# Fitting a nanobody to a DUF424 protein

How can a binder cover exposed hydrophobic side chains while satisfying the polar groups between them? That is the problem posed by this site on a DUF424 domain-containing protein from Halobacteria, where leucines and aromatic rings lie among amides, acidic residues and open stretches of backbone.

The target sequence is: MTDDEGTDAPADAKLLLTERETEEGLLVSVCDADVLGETFEDGELSLSVTEEFYGGDSASTEAVAASLARCDTANLVGEMAVEIAIDEGFVDEANVLDIDGTRHAQLLWM

The starting nanobody is: QVQLQESGGGLVQAGGSLRLSCAASGNTSRIGFMGWYRQAPGKERELVASIVNIDRINYADSVKGRFTISRDNAKNTVYLQMNSLKPEDTAVYYCAAKLLLNLNPTPENFFGPQYWGQGTQVTVSS

Predicted complex (target, then binder):
């Protein structure tokens, strides 16, 4: 069963990427696929990973890094999504929110 | 959850000066952007000056050299020193802020500020 693949793309569908090109710039949303649709809470804070906002296309680590490098702003949820931004130097780990077993960060280039 | 309070607006003669203040309160520990926008009658709201993170400052071309934005990080307060004022600077000036984190993003708040003050009128008479 571990080698049974429905399509080649879903085998590495661990990250979801949405790009929105607007007159104000490039908006990027990234989440780990396994947090999509979840709500994370810590005291007064609540983070909902909505399909409307984060339900993008499956993407590789490389595609995510490339989108983050050229975006004007980005929202990131999940261990893998946030780690990419830290590893690329786009986000300082000190500015990452740990909430209810997941991580959240934003790239803000305004 | 963040409240912005402007002060310092008023009526001034052309060539004069005003200093606007904006104090942020509430859940402010992770503000990543603070800035000033203005809106003249019949015009769209426009960015005047901003501070992003610690030290990235931006100005609208129309105010460069005349306006200076500064921040008191300990108080989460930004200031706009407006010198050499012109009648075309007449507008309602709004303080705006955006957090480093956007837990519940929407299309409306994804690029723009998440929090706005009520505005303060600046009127420059000729």
């Amino acid at each position: 069963m571990t080698d049974d693949e429905g399509t080649d793309a879903p085998a590495d569908a661990k990250l979801l990427l949405t790009e929105r090109e607007t007159e104000e710039g490039l908006l990027v949303s990234v989440c780990d696929a396994d947090v999509l649709g979840e709500t994370f809470e810590d005291g007064e804070l609540s983070l909902s990973v909505t399909e409307e906002f984060y339900g993008g296309d499956s993407a590789s680590t490389e595609a995510v890094a490339a989108s983050l490098a050229r975006c004007d702003t980005a929202n990131l949820v999940g261990e893998m999504a946030v780690e990419i931004a830290i590893d690329e130097g786009f986000v300082d780990e000190a500015n990452v929110l740990d909430i209810d077993g997941t991580r959240h960060a934003q790239l803000l280039w305004m | 959850q963040v409240q912005l309070q402007e002060s310092g607006g008023g009526l001034v003669q052309a060539g004069g000066s005003l200093r606007l203040s904006c104090a942020a309160s509430g859940n402010t520990s992770r503000i990543g952007f603070m800035g000033w926008y203005r809106q003249a009658p019949g015009k769209e709201r426009e960015l005047v000056a901003s501070i992003v993170n610690i030290d990235r400052i931006n100005y609208a071309d129309s105010v460069k050299g005349r306006f200076t934005i500064s921040r008191d990080n300990a108080k989460n307060t930004v200031y706009l020193q407006m010198n050499s004022l012109k009648p075309e600077d007449t507008a309602v000036y709004y303080c705006a802020a955006k957090l480093l984190l956007n837990l519940n993003p929407t299309p409306e708040n994804f690029f723009g500020p998440q929090y706005w003050g009520q505005g303060t009128q600046v009127t420059v008479s000729s």

All structures and outcomes here are computed predictions, and none has been tested experimentally. Residues are numbered sequentially along each chain, without an antibody numbering scheme. Each variant is made from, and compared with, the best design so far, called the baseline.

## CDR3 along the target's strands and loops

What happens on changing phenylalanine 111 to asparagine in CDR3, the nanobody's third binding loop? The variant scores below the baseline. The original ring rests against target Thr22, Glu24, Gly25, Leu27, Asp72 and Thr73. The variant cannot be placed reliably, but a small amide probably covers this broad patch poorly.

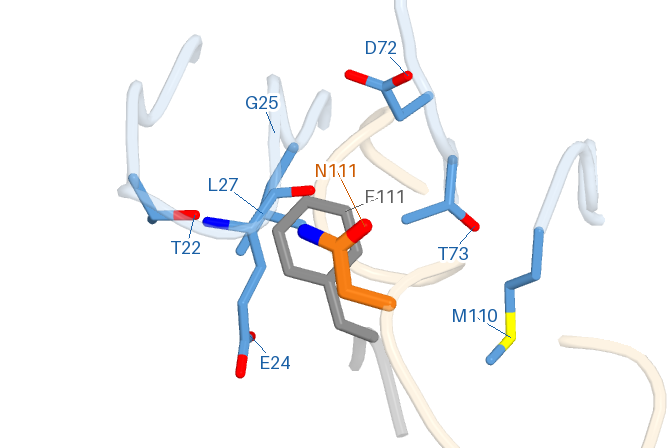
Phenylalanine 111 to asparagine is overlaid on the baseline pose, with the old side chain gray, the new one orange, and target residues including Leu27 and Thr73 blue. The close-ups each come from a single predicted structure, whose polar contacts are dashed; a bond that most other predictions lack is treated as absent in the text.

How does asparagine 104 to leucine fare? Computed binding goes down. Binder Asn104 hydrogen-bonds to the backbone of target Ser46, which a leucine side chain cannot do. That is a plausible cause, though the variant's pose is uncertain.

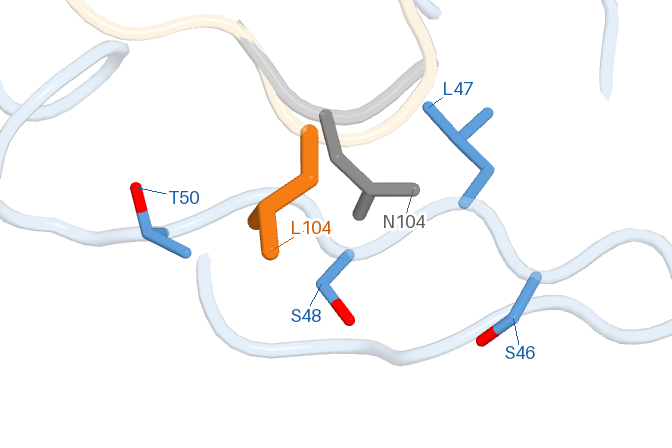
Asparagine 104 to leucine is shown with target Ser46, Leu47 and Ser48.

Does leucine 100 to isoleucine make a difference? It scores about level with the baseline, so leucine stays. Both isomers touch target Asn95, and an added backbone hydrogen bond to target Gln106 brings no evident benefit.

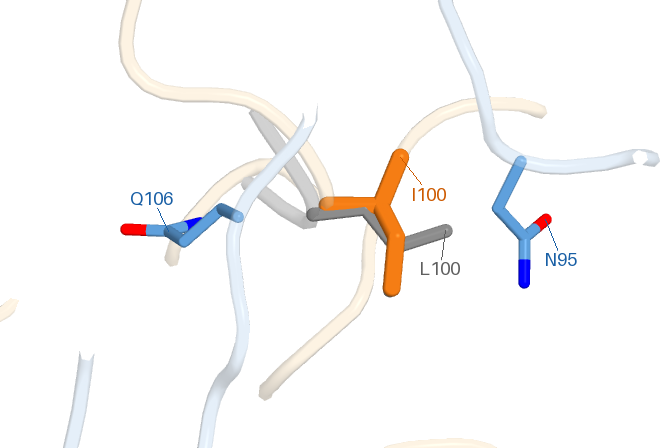
Leucine 100 to isoleucine appears beside target Asn95 and Gln106.

What about leucine 101 to tryptophan? This is a better predicted binder and becomes the baseline. Tryptophan keeps leucine's contacts with target Leu97 and His104, gives up Ala105, and hydrogen-bonds to the backbone of Asn95. Binder Leu103 also gains contact with target Ser46. The indole ring probably suits this spot because it offers both a hydrophobic face and an NH donor.

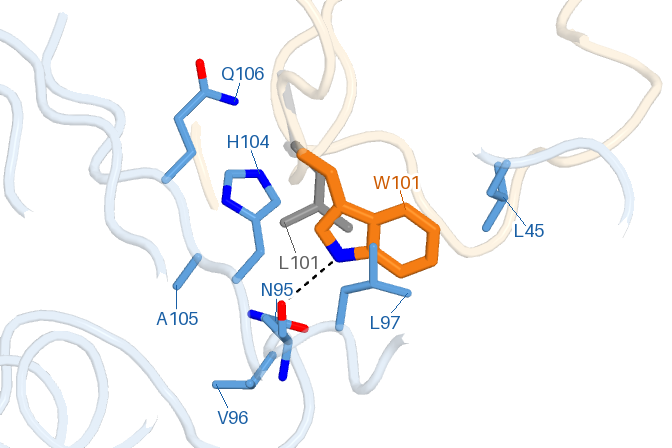
Leucine 101 to tryptophan is shown among target Asn95, Leu97 and His104.

What follows from lysine 98 to arginine, at the start of CDR3? Computed binding is essentially unchanged, and lysine stays. Arginine keeps the contact with target Leu108 and adds a hydrogen bond to Gln106, while binder Phe111 loses touch with target Thr22.

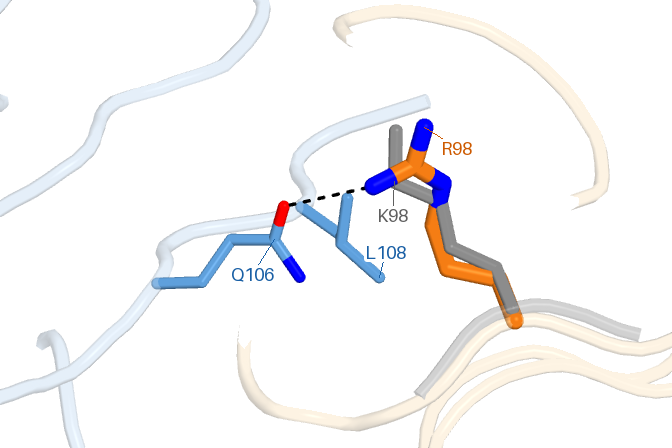
Lysine 98 to arginine appears with target Gln106 and Leu108.

How does the design respond to leucine 103 to arginine? It scores far below the baseline. Binder Leu103 lies against target Leu45, Ser46, Leu47 and His104. No dependable pose emerges for the variant, but a charge is likely costly in this largely hydrophobic spot.

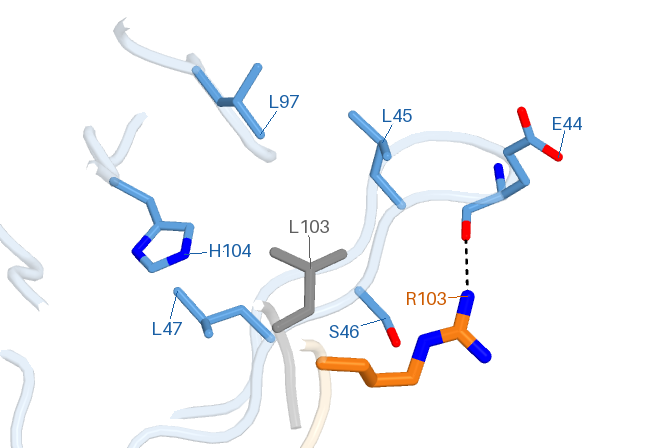
Leucine 103 to arginine is drawn with target Leu45, Leu47 and His104.

With binder Trp101 in place, what does leucine 100 to isoleucine do? Computed binding again holds steady, and the substitution is left behind. Both residues touch target Asn95 and bond through their backbone to Gln106. Elsewhere, binder Phe110 gains contact with target Val28, while binder Phe111 loses target Thr22.

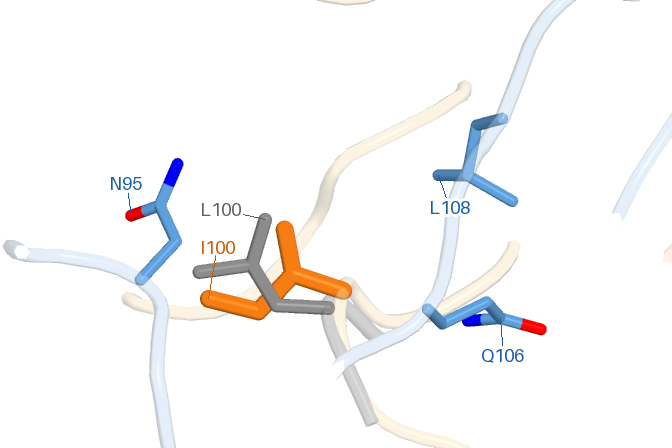
Leucine 100 to isoleucine is shown near target Asn95, Gln106 and Leu108.

## CDR1 and the middle of CDR3

What comes of arginine 30 to valine in CDR1? The variant scores about the same and is not kept. Neither residue makes a lasting contact with the target, which probably explains the indifference.

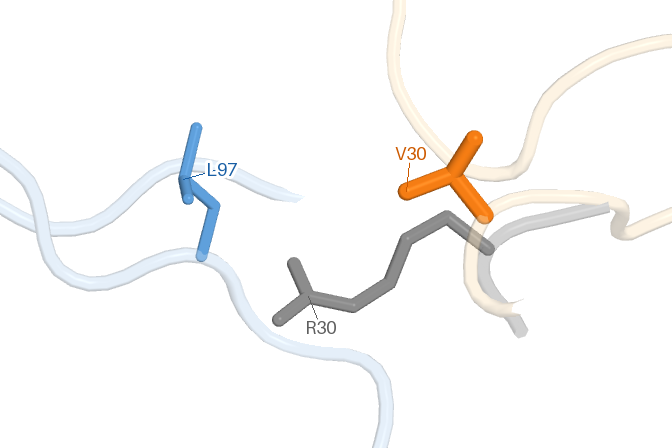
Arginine 30 to valine appears with target Leu97.

Back in CDR3, how does threonine 106 to glutamate fare? Computed binding hardly moves, so threonine stays. Threonine only grazes target Phe53, and glutamate finds no steady partner. Binder Leu100 and Asn102 lose backbone bonds to target Gln106 and Asn75, respectively, and binder Leu103 leaves target His104. The contacts do not explain why these losses cost so little.

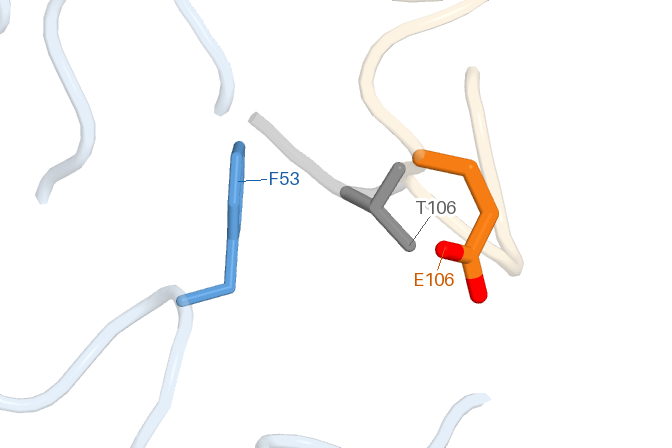
Threonine 106 to glutamate is shown with target Phe53.

What does proline 105 to phenylalanine do? It gives a poorer predicted binder. Proline sits against target Phe53, whereas the variant has no trustworthy placement. The larger ring may not fit, or the loop may need proline's stiffness.

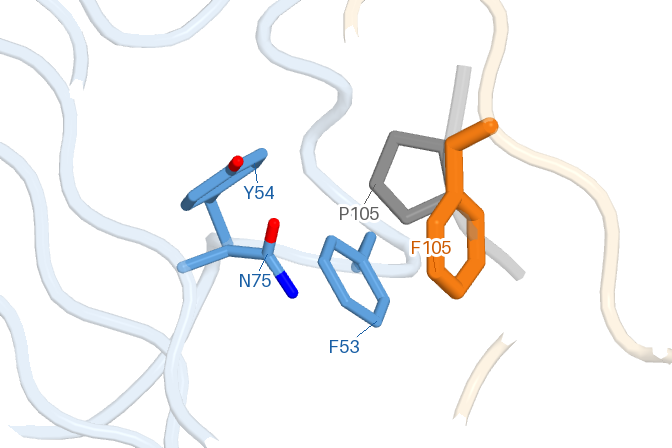
Proline 105 to phenylalanine is drawn with target Phe53, Tyr54 and Asn75.

And asparagine 102 to arginine? Computed binding goes up, and this variant becomes the baseline. The residue's backbone still bonds to target Asn75 and His104, while the longer side chain adds a hydrogen bond to Gln106. Binder Lys98 also gains a bond to the backbone of target Met110. Either new bond could contribute.

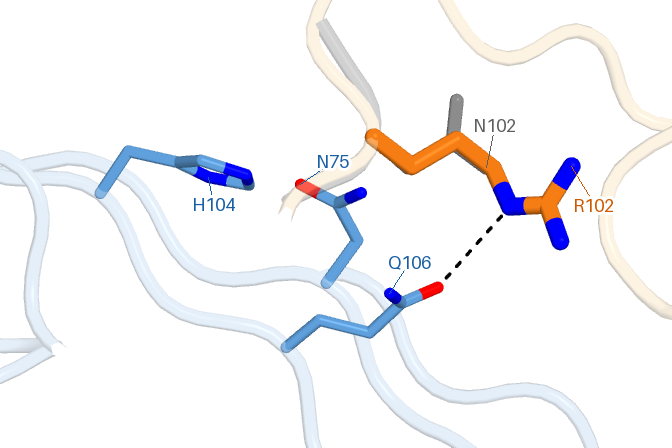
Asparagine 102 to arginine appears with target Asn75, His104 and Gln106.

## The two flanks of CDR3

How does phenylalanine 111 to leucine compare? It scores far below the baseline. Here the ring spans target Glu24 through Leu27, along with Asp72 and Thr73. The variant's pose is unresolved, but the outcome suggests that hydrophobicity alone cannot replace a broad, flat ring.

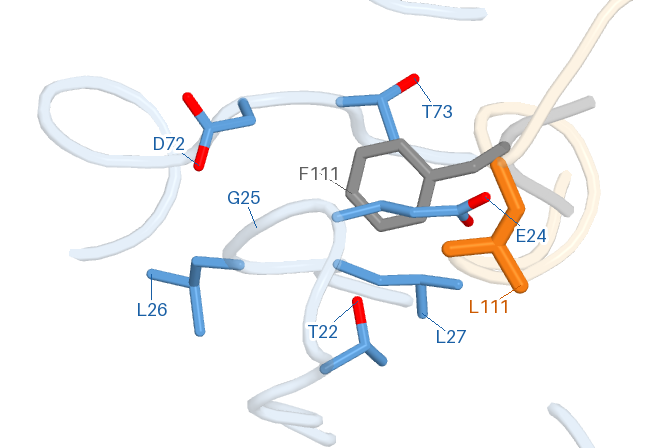
Phenylalanine 111 to leucine is overlaid on the baseline pose near target Glu24, Leu27 and Thr73.

With binder Arg102 present, what does lysine 98 to arginine do? Computed binding goes down sharply. Arginine touches target Leu108 but lacks lysine's bond to the Met110 backbone. Binder Leu99 and Arg102 both lose bonds to target Gln106, and binder Leu103 loses target His104. The same substitution is neutral on an earlier baseline, so its cost probably comes from disturbing the bonding network that accompanies Arg102.

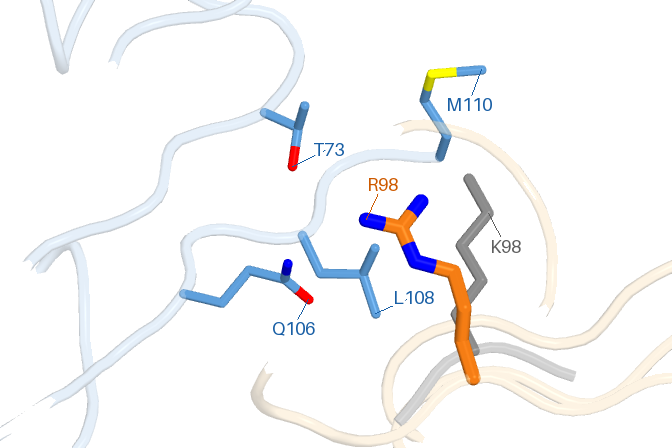
Lysine 98 to arginine is shown among target Gln106, Leu108 and Met110.

What is the effect of proline 107 to glutamine? The result is a much poorer predicted binder. Proline nestles against target Arg20 and Phe53, and the variant settles into no convincing pose. A flexible, polar residue may sacrifice both that fit and the loop's shape.

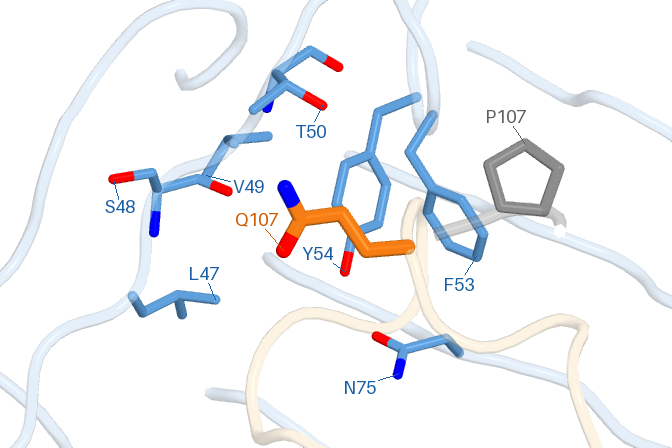
Proline 107 to glutamine is overlaid on the baseline pose near target Phe53 and Tyr54.

What about phenylalanine 111 to lysine? This variant falls far below the baseline in predicted binding. Target Glu24 and Asp72 border the ring's patch, yet a positive charge apparently cannot make up for the lost aromatic surface. Where the lysine would sit remains unclear.

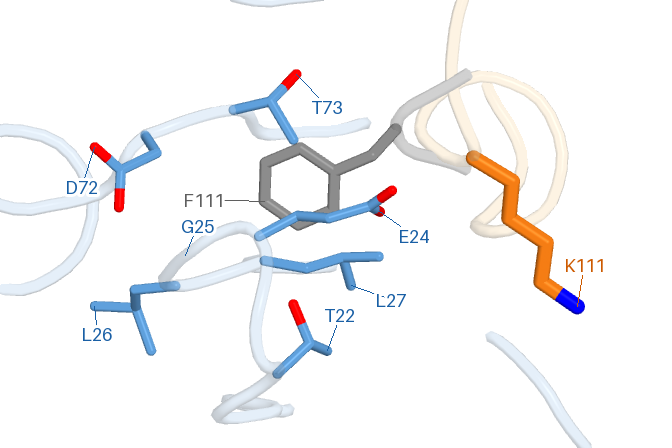
Phenylalanine 111 to lysine is overlaid on the baseline pose near target Glu24, Leu27 and Asp72.

What happens on returning tryptophan 101 to leucine? Computed binding drops steeply. Leucine touches target Leu97, His104, Ala105 and Gln106, but the bond to the Asn95 backbone disappears. Binder Lys98 and Leu99 lose their bonds to target Met110 and Gln106, and the backbone of binder Arg102 trades target Asn75 for Gln106. Tryptophan may therefore help position its neighbors.

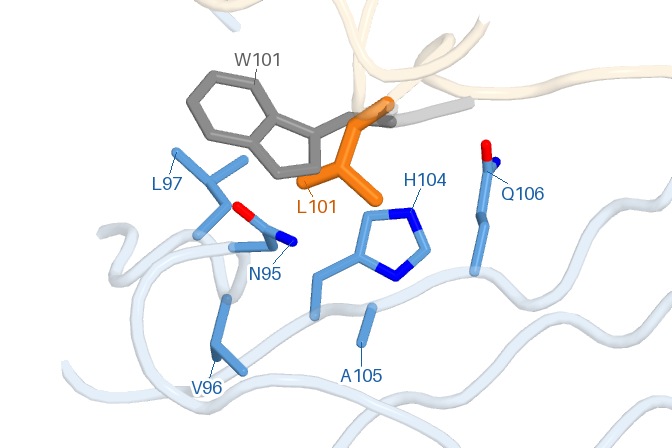
Tryptophan 101 to leucine appears with target Asn95, Leu97 and His104.

## Around the target's C-terminal strand

How does glycine 32 to asparagine in CDR1 fare? It scores far below the baseline. Glycine only brushes target Leu108, and the variant cannot be positioned with confidence, so contacts explain little. There may be no room for a side chain, or the loop may need a backbone shape that favors glycine.

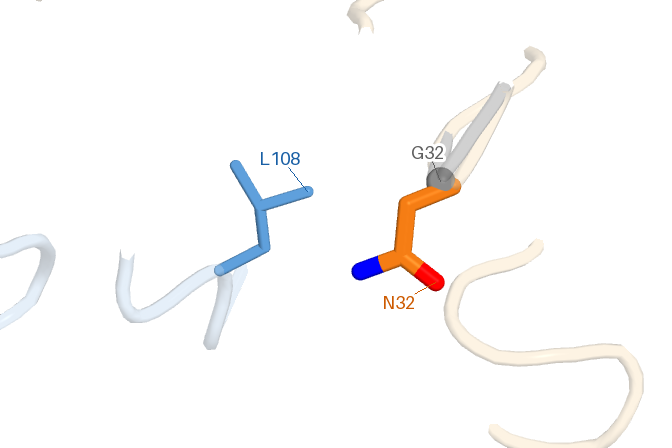
Glycine 32 to asparagine is overlaid on the baseline pose beside target Leu108.

What does leucine 100 to serine do in CDR3? It makes a poorer predicted binder. Serine keeps the contact with target Asn95 and the backbone bond to Gln106, and even adds a bond to the Asn95 backbone. However, binder Leu103 loses target His104, and binder Pro107 loses target Arg20. Since isoleucine is tolerated, hydrophobic bulk seems more useful here than an extra hydrogen bond.

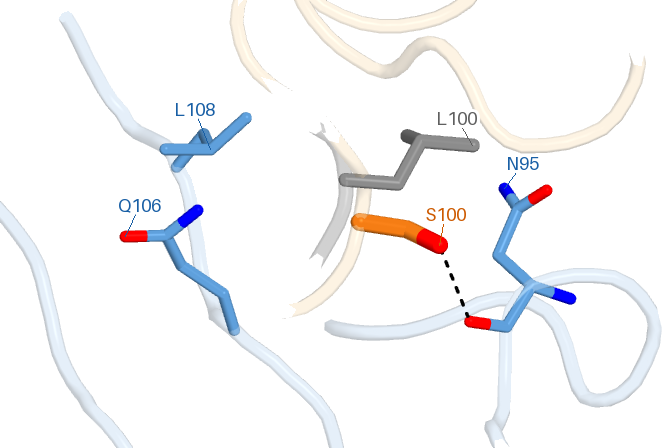
Leucine 100 to serine is drawn with target Asn95, Gln106 and Leu108.

What comes of valine 52 to asparagine in CDR2? The variant scores above the baseline and replaces it. Valine's contacts with target Leu108 and Met110 give way to a hydrogen bond to the Leu108 backbone. Binder Ile54 gains contact with target Trp109, although binder Leu103 loses target His104. The amide probably helps by satisfying an exposed backbone group.

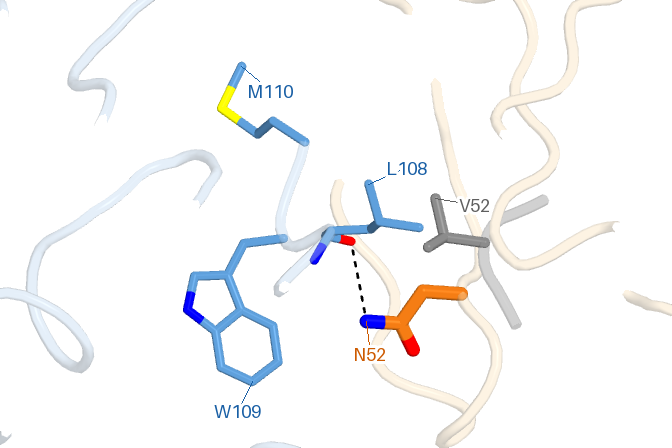
Valine 52 to asparagine appears with target Leu108, Trp109 and Met110.

## The whole interface

The best design combines leucine 101 to tryptophan, asparagine 102 to arginine and valine 52 to asparagine. It is a far better predicted binder than the starting nanobody, and its interface is modelled with moderate confidence.

Its sequence is: QVQLQESGGGLVQAGGSLRLSCAASGNTSRIGFMGWYRQAPGKERELVASINNIDRINYADSVKGRFTISRDNAKNTVYLQMNSLKPEDTAVYYCAAKLLWRLNPTPENFFGPQYWGQGTQVTVSS

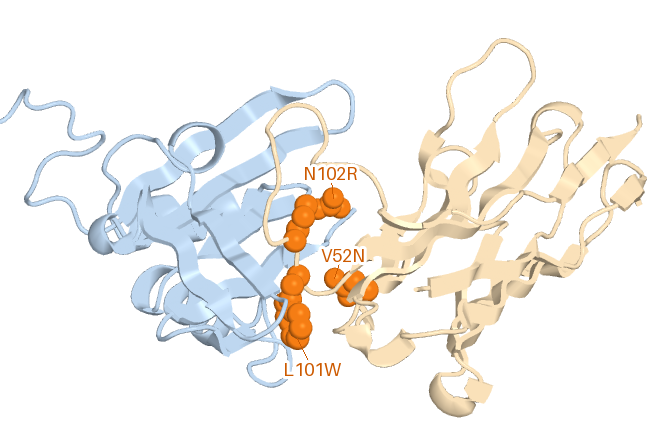
The final complex shows the target in pale blue and the binder in pale orange, with side chains that differ from the start as orange spheres.

The predictions favor a binder whose CDR3 carries most of the interface. That means an aromatic Phe111 beside Phe110 over target Leu27 and Thr73, a hydrophobic Leu103 against target Leu45 and Leu47, and compact prolines at 105 and 107 against target Phe53. Binder position 100 prefers a branched hydrophobic side chain.

They also favor well-placed hydrogen bonds. Binder Trp101, Asn104, Asn52 and Lys98 reach the target backbone at Asn95, Ser46, Leu108 and Met110, respectively, while binder Arg102 reaches target Gln106. Binder positions 30 and 106 tolerate the substitutions tried. The predictions argue against replacing the binder's ring at 111, putting a positive charge at 103, enlarging Gly32, or exchanging Lys98 for arginine once Arg102 is present.